# A nanobody against the helix and strand of YukD

This site on YukD, a protein from the Bacillaceae, posed a problem of mixed chemistry. A helix and a neighbouring strand presented aliphatic side chains amid acids, bases and amides, so a binder had to cover nonpolar surface while finding partners for the polar groups it took away from water.

The target sequence, possibly a single domain of the protein, was: MATQSHINVTVDFSLCQDGAYDVRIPIGQPVKQLIGNIIDALKLDVRKEELFAMQVPLKQLILADDDRIAAFPITNGDVLVVLPSTSARTNVS

The starting binder, a 115-residue nanobody, was: QLQLVESGGGLVQAGGSMRLSCAASRNLNGYVLGWHRQAPGKQRELVAKILDDLLIYADSVKGRFTISRDNTKNTVYLQMNSLKVEDTAVYYCAADDRRTGEEYWGQGTQVTVSS

Folding the sequences together gives this model.
Amino acid sequence: MATQSHINVTVDFSLCQDGAYDVRIPIGQPVKQLIGNIIDALKLDVRKEELFAMQVPLKQLILADDDRIAAFPITNGDVLVVLPSTSARTNVS
Amino acid sequence: QLQLVESGGGLVQAGGSMRLSCAASRNLNGYVLGWHRQAPGKQRELVAKILDDLLIYADSVKGRFTISRDNTKNTVYLQMNSLKVEDTAVYYCAADDRRTGEEYWGQGTQVTVSS
């Protein structure tokens, strides 16, 4: 679809000690910016200063902070799980 | 200073519809925009938020209310359908500057849903 700029998804923060939220998201921005926007809009008690990633478990996808949703086969109705840090141990540097 | 002015409130029968508008005095880029409501004797609660094109709703209004905005008109809307008596409240337009954390609020508009 040439006109698709947004999708309706569930973004799941359960691994960040929060809930899941039904949101309509733009697909052309970096995942880090998207996660930060959701945290700001919902005023979630989640630290956004760390690197975050997203996974789409049913599609076996992992998106790093500089990835964009538009580059992946993510569609309406998908569940995107926010990972506190998929690089887990990169906060050393 | 950002100024917000709500309009569109009033009296409506249960099951009815109403649209609220919130006109801003300047461009809304960089703000988290939303609607909150406060019923008599209750705490103010979130109804809906929009940041860029990200949309968020309280569970109590999902499927019934729609938030939208028109960036060219610096206006935020709340379309309220299938109204219930428990939706009776003063509805406030809000904008949070995401850079500074400053909050701006409108004066509020009364919505009264009668059975």

All structures and binding effects described here came from computation, and none is an experimental finding. Residues are numbered sequentially along each chain, without an antibody numbering scheme. Each mutant was made from, and compared with, the best binder so far, called the reference.

At the start, CDR2 of the binder laid Leu51, Leu54 and Ile56 across a patch formed by target Val23, Asn37, Ile38, Ala41 and Leu42. CDR3 paired charges with target Asp40 and Lys43, and the binder's framework residue Lys62 paired with target Asp22.

## CDR2 and CDR3 along the helix

Predicted binding with tryptophan in place of Lys49, in CDR2, worsened. The lysine had donated a hydrogen bond to the backbone of target Ala41, near the end of the helix, whereas the mutant could not be placed reliably on YukD. Exposed carbonyls at a helix end suit an ammonium group, for which a rigid indole was probably a poor substitute.

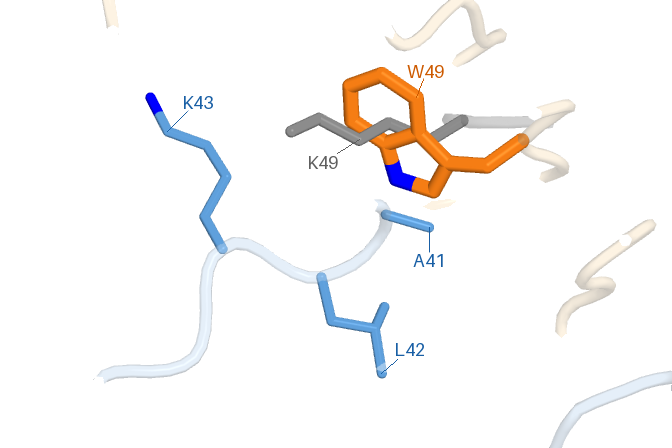
Tryptophan in place of binder Lys49 near target Ala41, Leu42 and Lys43, with the old side chain gray, the new one orange and target residues blue. Dashes in these pictures mark polar contacts in a single prediction; the text counts only contacts that most of the models share.

According to the prediction, the mutant with phenylalanine in place of Leu54 and arginine in place of Leu55 bound worse than the reference. In CDR2, Leu54 had touched target Val23, Asn37 and Ile38, while Leu55 had rested on target Arg24. The new binding geometry was uncertain. Crowding by the ring and repulsion between arginines were both plausible, but could not be separated here.

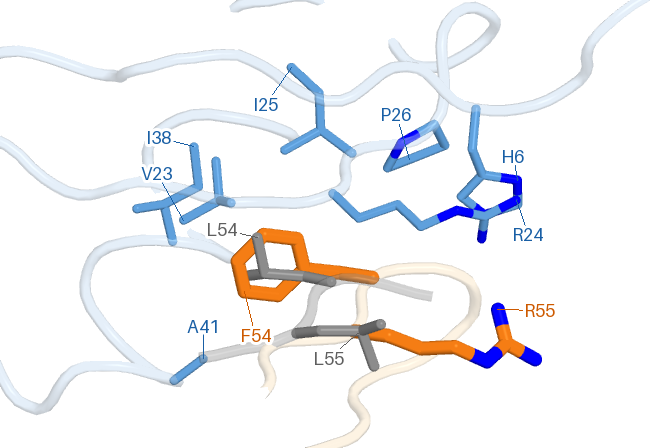
Phenylalanine and arginine in place of binder Leu54 and Leu55, near target Val23, Arg24 and Ile38.

With histidine in place of Arg98, in CDR3, the complex was predicted to form less readily. Arginine had offered a hydrogen bond to target Asn37 and a salt bridge to target Asp40, and no dependable arrangement emerged without it. Histidine, shorter and mostly neutral, was unlikely to serve both partners.

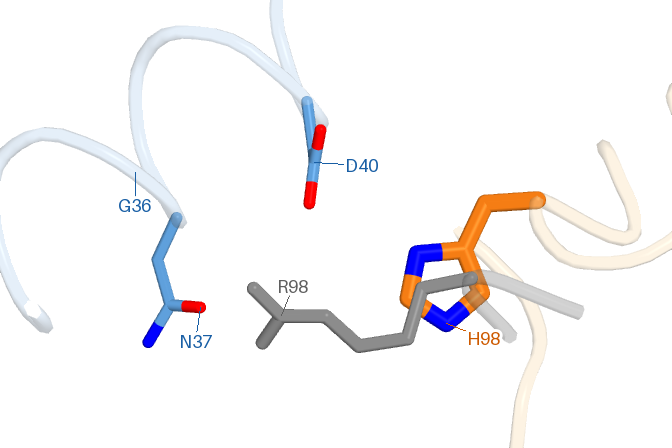
Histidine in place of binder Arg98, beside target Gly36, Asn37 and Asp40.

Compared with the reference, the binder carrying glycine in place of Ile56 showed a loss of predicted affinity. This CDR2 side chain had lain against target Val23 and Leu42, but the mutant's contacts were unresolved. Glycine probably left that nonpolar surface uncovered and may also have loosened the binder's backbone.

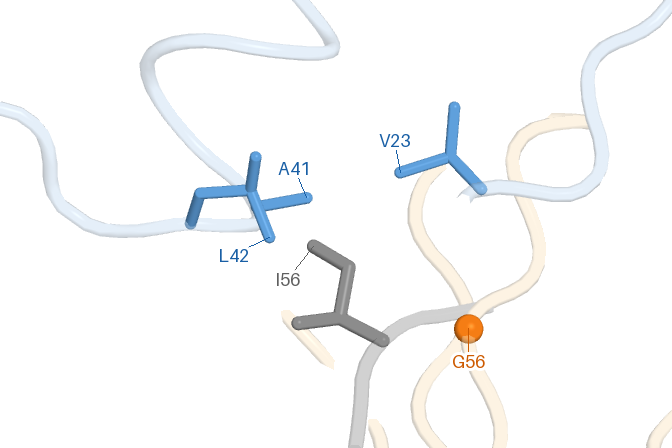
Glycine in place of binder Ile56, near target Val23, Ala41 and Leu42.

With alanine in place of Arg98, the modelled association seemed to deteriorate, and no clear binding mode remained. A methyl group could replace neither the hydrogen bond to target Asn37 nor the charge pairing with target Asp40. Alongside the histidine result, this pointed more to missing arginine chemistry than to crowding.

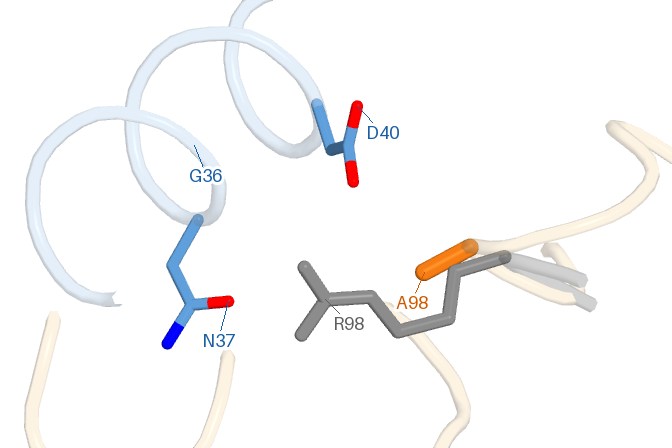
Alanine in place of binder Arg98, laid onto the earlier design's pose beside target Asn37 and Asp40.

Computed binding with glutamine in place of Asp96, in CDR3, worsened. The aspartate had leaned on target Lys43 and formed a salt bridge with it, while the mutant had no trustworthy placement. Glutamine both removed the charge and lengthened the side chain, so the result did not establish that the salt bridge itself was needed.

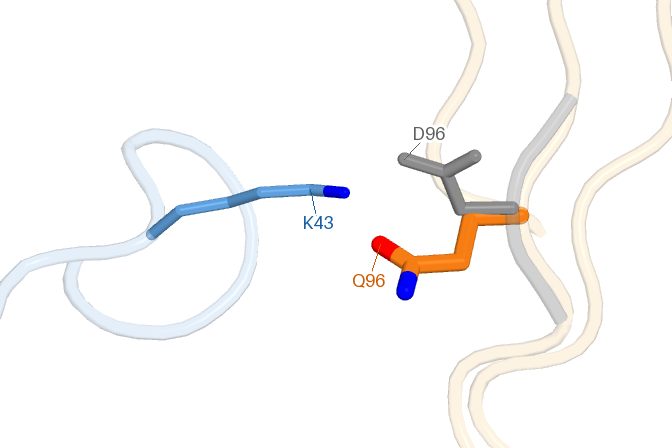
Glutamine in place of binder Asp96, overlaid on the earlier design's pose near target Lys43.

The mutant with glutamate in place of Lys49 and glutamine in place of Arg98 was predicted to bind worse than the reference. The original residues had engaged the target helix at Ala41, Asn37 and Asp40, and their replacements could not be located with confidence. Less positive charge beside an acidic helix end was a plausible cause, though neither mutation was isolated.

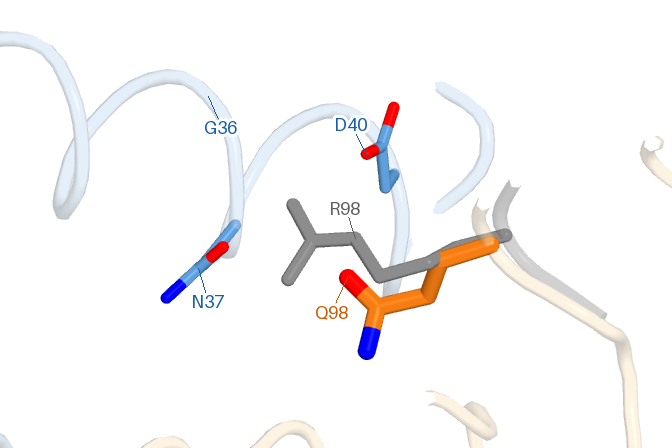
Glutamine in place of binder Arg98, superimposed on the earlier design's pose with target Gly36, Asn37 and Asp40.

Upon introduction of tyrosine in place of Lys49, the modelled complex formed less readily. The hydrogen bond to the backbone of target Ala41 gave way to an ill-defined interface. Tyrosine, like tryptophan, can donate a hydrogen bond, which suggested that lysine's charge or slender shape also mattered.

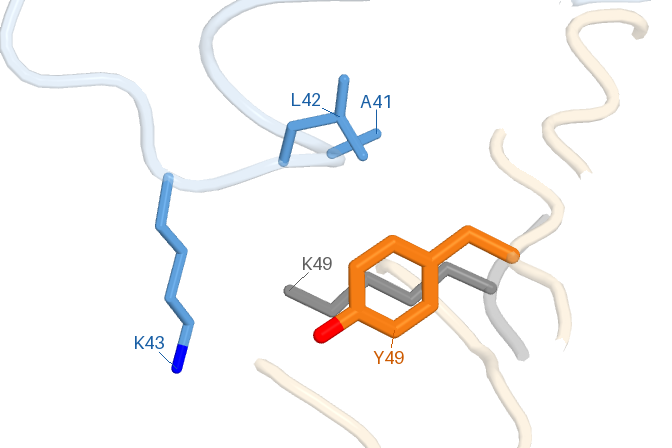
Tyrosine in place of binder Lys49, near target Ala41, Leu42 and Lys43.

Relative to the reference, the binder carrying only phenylalanine in place of Leu54 lost predicted affinity. Leucine had fitted against target Val23, Asn37 and Ile38, whereas the aromatic version found no convincing fit. The ring was thus unfavorable even without an arginine next door, probably because this patch required a particular shape as well as hydrophobicity.

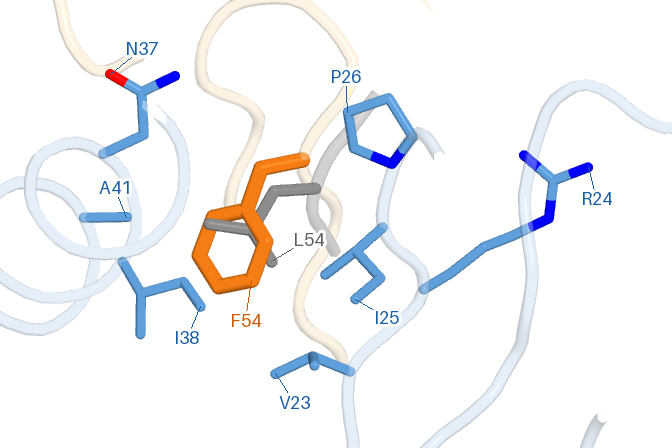
Phenylalanine in place of binder Leu54, among target Val23, Ile25, Asn37 and Ile38.

## The strand edge and its surroundings

With valine in place of Asp53, in CDR2, the computed association appeared to weaken. Aspartate had touched target His6, but valine's position remained in doubt. A branched, nonpolar side chain may have suited this polar neighbour, or the shape of the loop, less well. The starting design was still the reference.

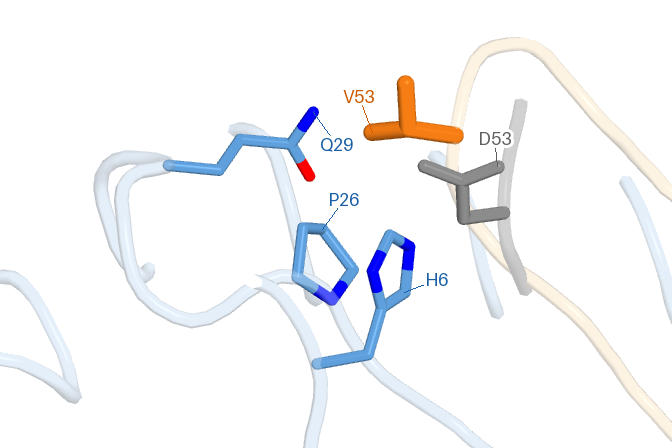
Valine in place of binder Asp53, near target His6, Pro26 and Gln29.

Predicted binding with isoleucine in place of Val32 and glutamate in place of Leu55 improved greatly. In CDR1, Ile32 kept valine's contact with target Ala41 and also reached target Asp40. In CDR2, Glu55 still lay against target Arg24, but added a salt bridge and a hydrogen bond between the two backbones. Charge pairing may have helped align CDR2 with the target strand, although the gain could not be assigned to either mutation alone. Both were carried forward in the new reference.

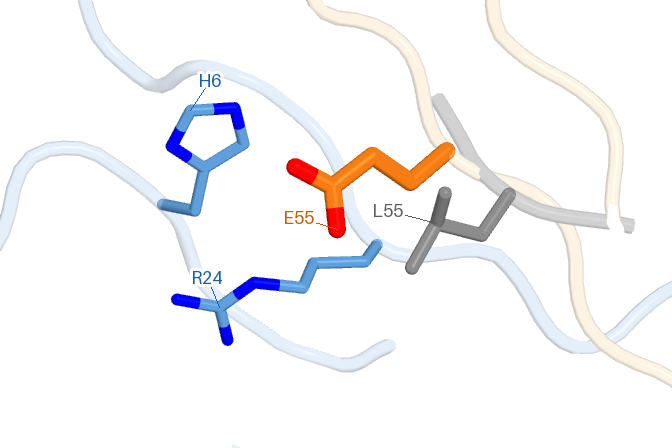
Glutamate in place of binder Leu55, with target His6 and Arg24.

According to the prediction, the mutant with glutamate in place of Asp53 bound better than this reference. The contacts of the position did not change: either acid made a hydrogen bond from its backbone to target His6 and rested on target Pro26. Next door, however, binder Asp52 gained hydrogen bonds to target Gln29 and Gln33. The benefit was possibly indirect, with the longer acid letting the loop settle differently. This mutant became the reference.

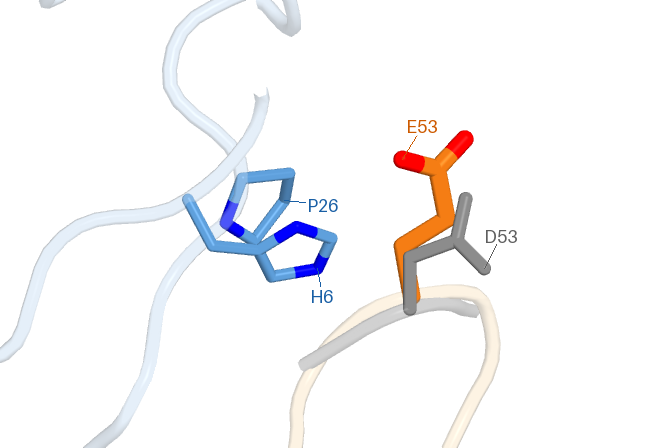
Glutamate in place of binder Asp53, beside target His6 and Pro26.

With tyrosine in place of Lys49 and glutamine in place of Leu54, the complex was expected to form far less readily. Lysine had bonded to the backbone of target Ala41, and leucine had covered target Asn37 and Ile38. No reliable interface replaced these contacts. Tyrosine had already been unfavorable in the starting design, and an amide against nonpolar surface may have added a cost.

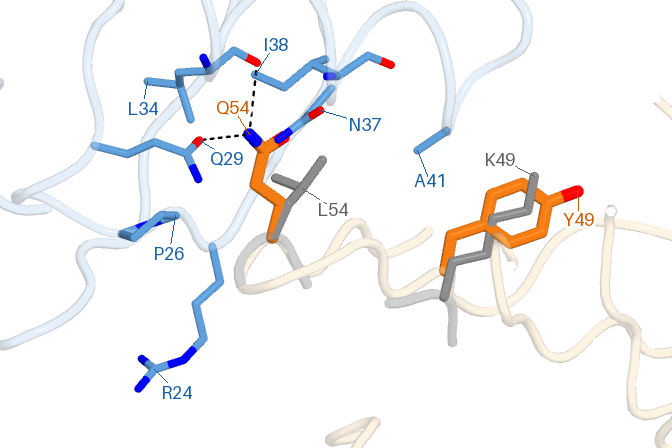
Glutamine in place of binder Leu54 and tyrosine in place of binder Lys49, near target Asn37, Ile38 and Ala41.

## The binder loops and the target's charged side chains

In comparison to the reference, the binder carrying lysine in place of Gly101 showed essentially no change in predicted affinity. Neither residue made lasting contact with YukD from this CDR3 position, so the added charge presumably had no partner. The mutation was not kept.

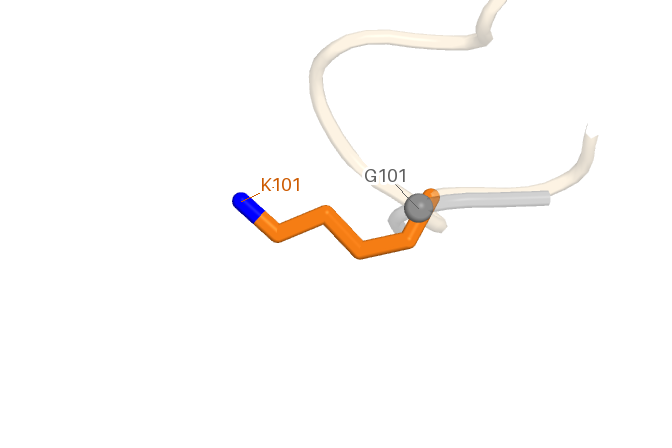
Lysine in place of binder Gly101, with no target residue close enough to be drawn.

With threonine in place of Glu55, the modelled association seemed to deteriorate sharply. Glutamate had held target Arg24 through packing, a salt bridge and a backbone hydrogen bond, whereas the mutant had no settled orientation. Threonine has the same backbone groups, so the acid's charge and reach were probably what had supported that arrangement.

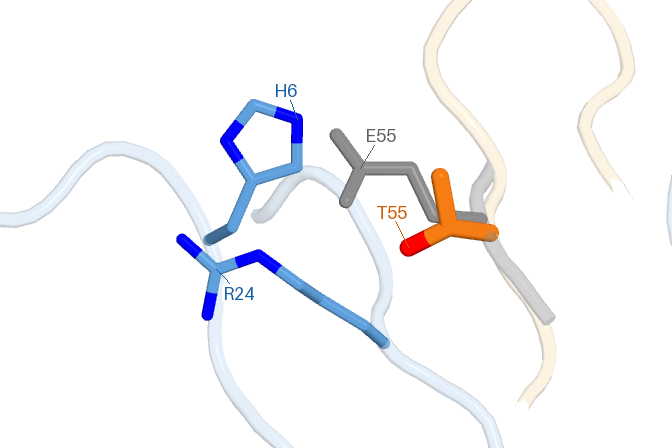
Threonine in place of binder Glu55, near target His6 and Arg24.

Computed binding with glutamine in place of Ile32 and glycine in place of Glu55 worsened greatly. Isoleucine had touched target Asp40 and Ala41, and glutamate had paired with target Arg24. The mutant's contacts could not be assigned. Glutamine made a packing position polar while glycine removed the acid and added flexibility, and either change could have contributed.

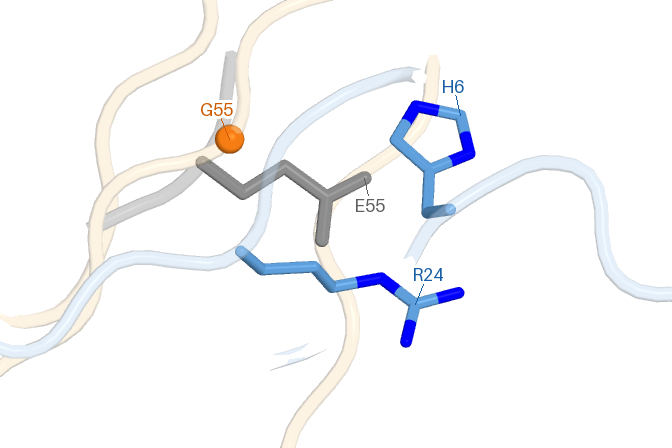
Glycine in place of binder Glu55, near target His6 and Arg24.

The mutant with arginine in place of Ile32 and threonine in place of Ile56 was predicted to bind far worse than the reference. The isoleucines had met the end of the helix, the first at target Asp40 and Ala41 and the second at target Leu42. No credible complex emerged without them. Bulky, charged arginine and small, polar threonine may each have disturbed this packing, in unknown proportions.

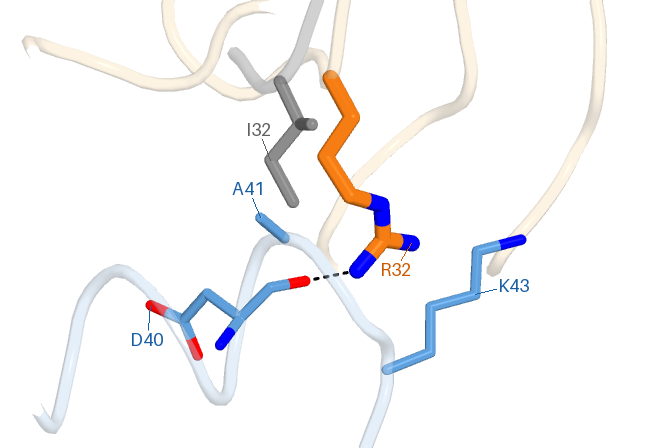
Arginine in place of binder Ile32, beside target Asp40, Ala41 and Lys43.

Upon introduction of threonine in place of Asp96, the modelled complex formed more readily. The packing and salt bridge with target Lys43 disappeared, and threonine made no persistent contact of its own, while binder Asp52 gained a hydrogen bond to target Asn37. The local contacts did not explain the improvement. The acid was evidently dispensable in this background, so the earlier glutamine result may have reflected side-chain shape or the different reference. Threonine was carried forward.

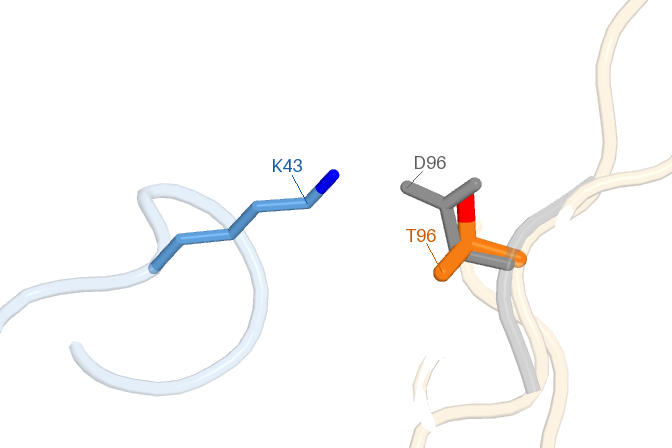
Threonine in place of binder Asp96, near target Lys43.

Against that reference, the binder carrying arginine in place of Glu55 showed a large loss of predicted affinity. The salt bridge, packing and backbone bond with target Arg24 gave way to an uncertain placement. Reversing the charge probably set like charges against each other, consistent with the poor showing of every mutant that had removed this glutamate.

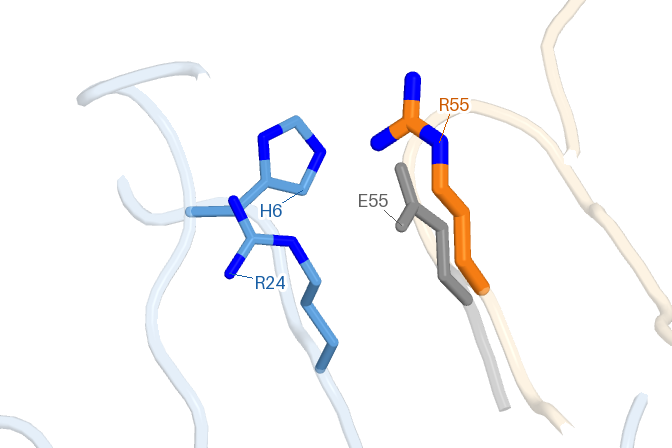
Arginine in place of binder Glu55, near target His6 and Arg24.

## The assembled interface

The best design combined isoleucine in place of Val32, glutamate in place of Asp53, glutamate in place of Leu55 and threonine in place of Asp96. It was predicted to bind far better than the starting nanobody, and its interface was modelled with confidence.

Its sequence was: QLQLVESGGGLVQAGGSMRLSCAASRNLNGYILGWHRQAPGKQRELVAKILDELEIYADSVKGRFTISRDNTKNTVYLQMNSLKVEDTAVYYCAATDRRTGEEYWGQGTQVTVSS

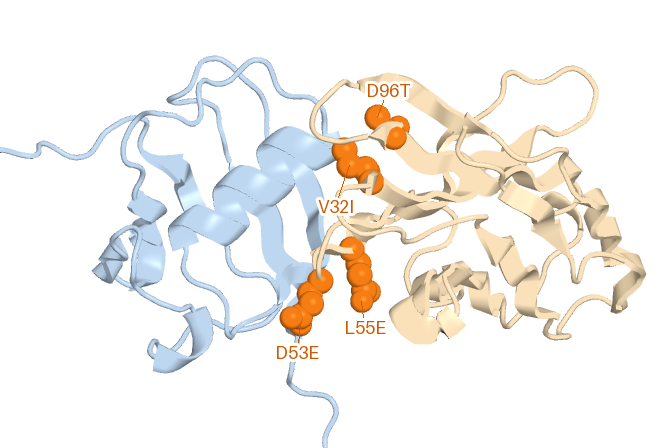
The whole final complex, with the target pale blue, the binder pale orange and the side chains that differ from the start shown as orange spheres.

The predictions favored an interface centred on CDR2. Along the strand, the clearest preference was for glutamate at binder position 55, meeting target Arg24 through both side chain and backbone. Glutamate was also preferred at binder position 53, beside the binder's Asp52, which hydrogen-bonded to target Gln29, Gln33 and Asn37. Over the nonpolar patch, the favored binder residues were aliphatic: Leu54, Ile56 and, on evidence from paired mutations only, Ile32. The polar groups of the helix suited long, positive side chains, with binder Lys49 at the backbone of target Ala41 and binder Arg98 at target Asn37 and Asp40.

Binder Leu51, Asp52, Tyr57, Lys62 and Glu103 made contacts but were never varied, so their importance remained untested. Glu103 still paired with target Lys43, while binder position 96 did better with threonine than with an acid, and position 101 tolerated lysine. Like charges stayed close between binder Asp59 and target Asp22, and between binder Arg98 and target Lys48, at unknown cost.

The predictions argued against giving the binder aromatic rings at positions 49 or 54, valine at 53, glycine at 56, glutamine at 96 or shorter, neutral residues at 98, and most strongly against removing or reversing the negative charge opposite target Arg24.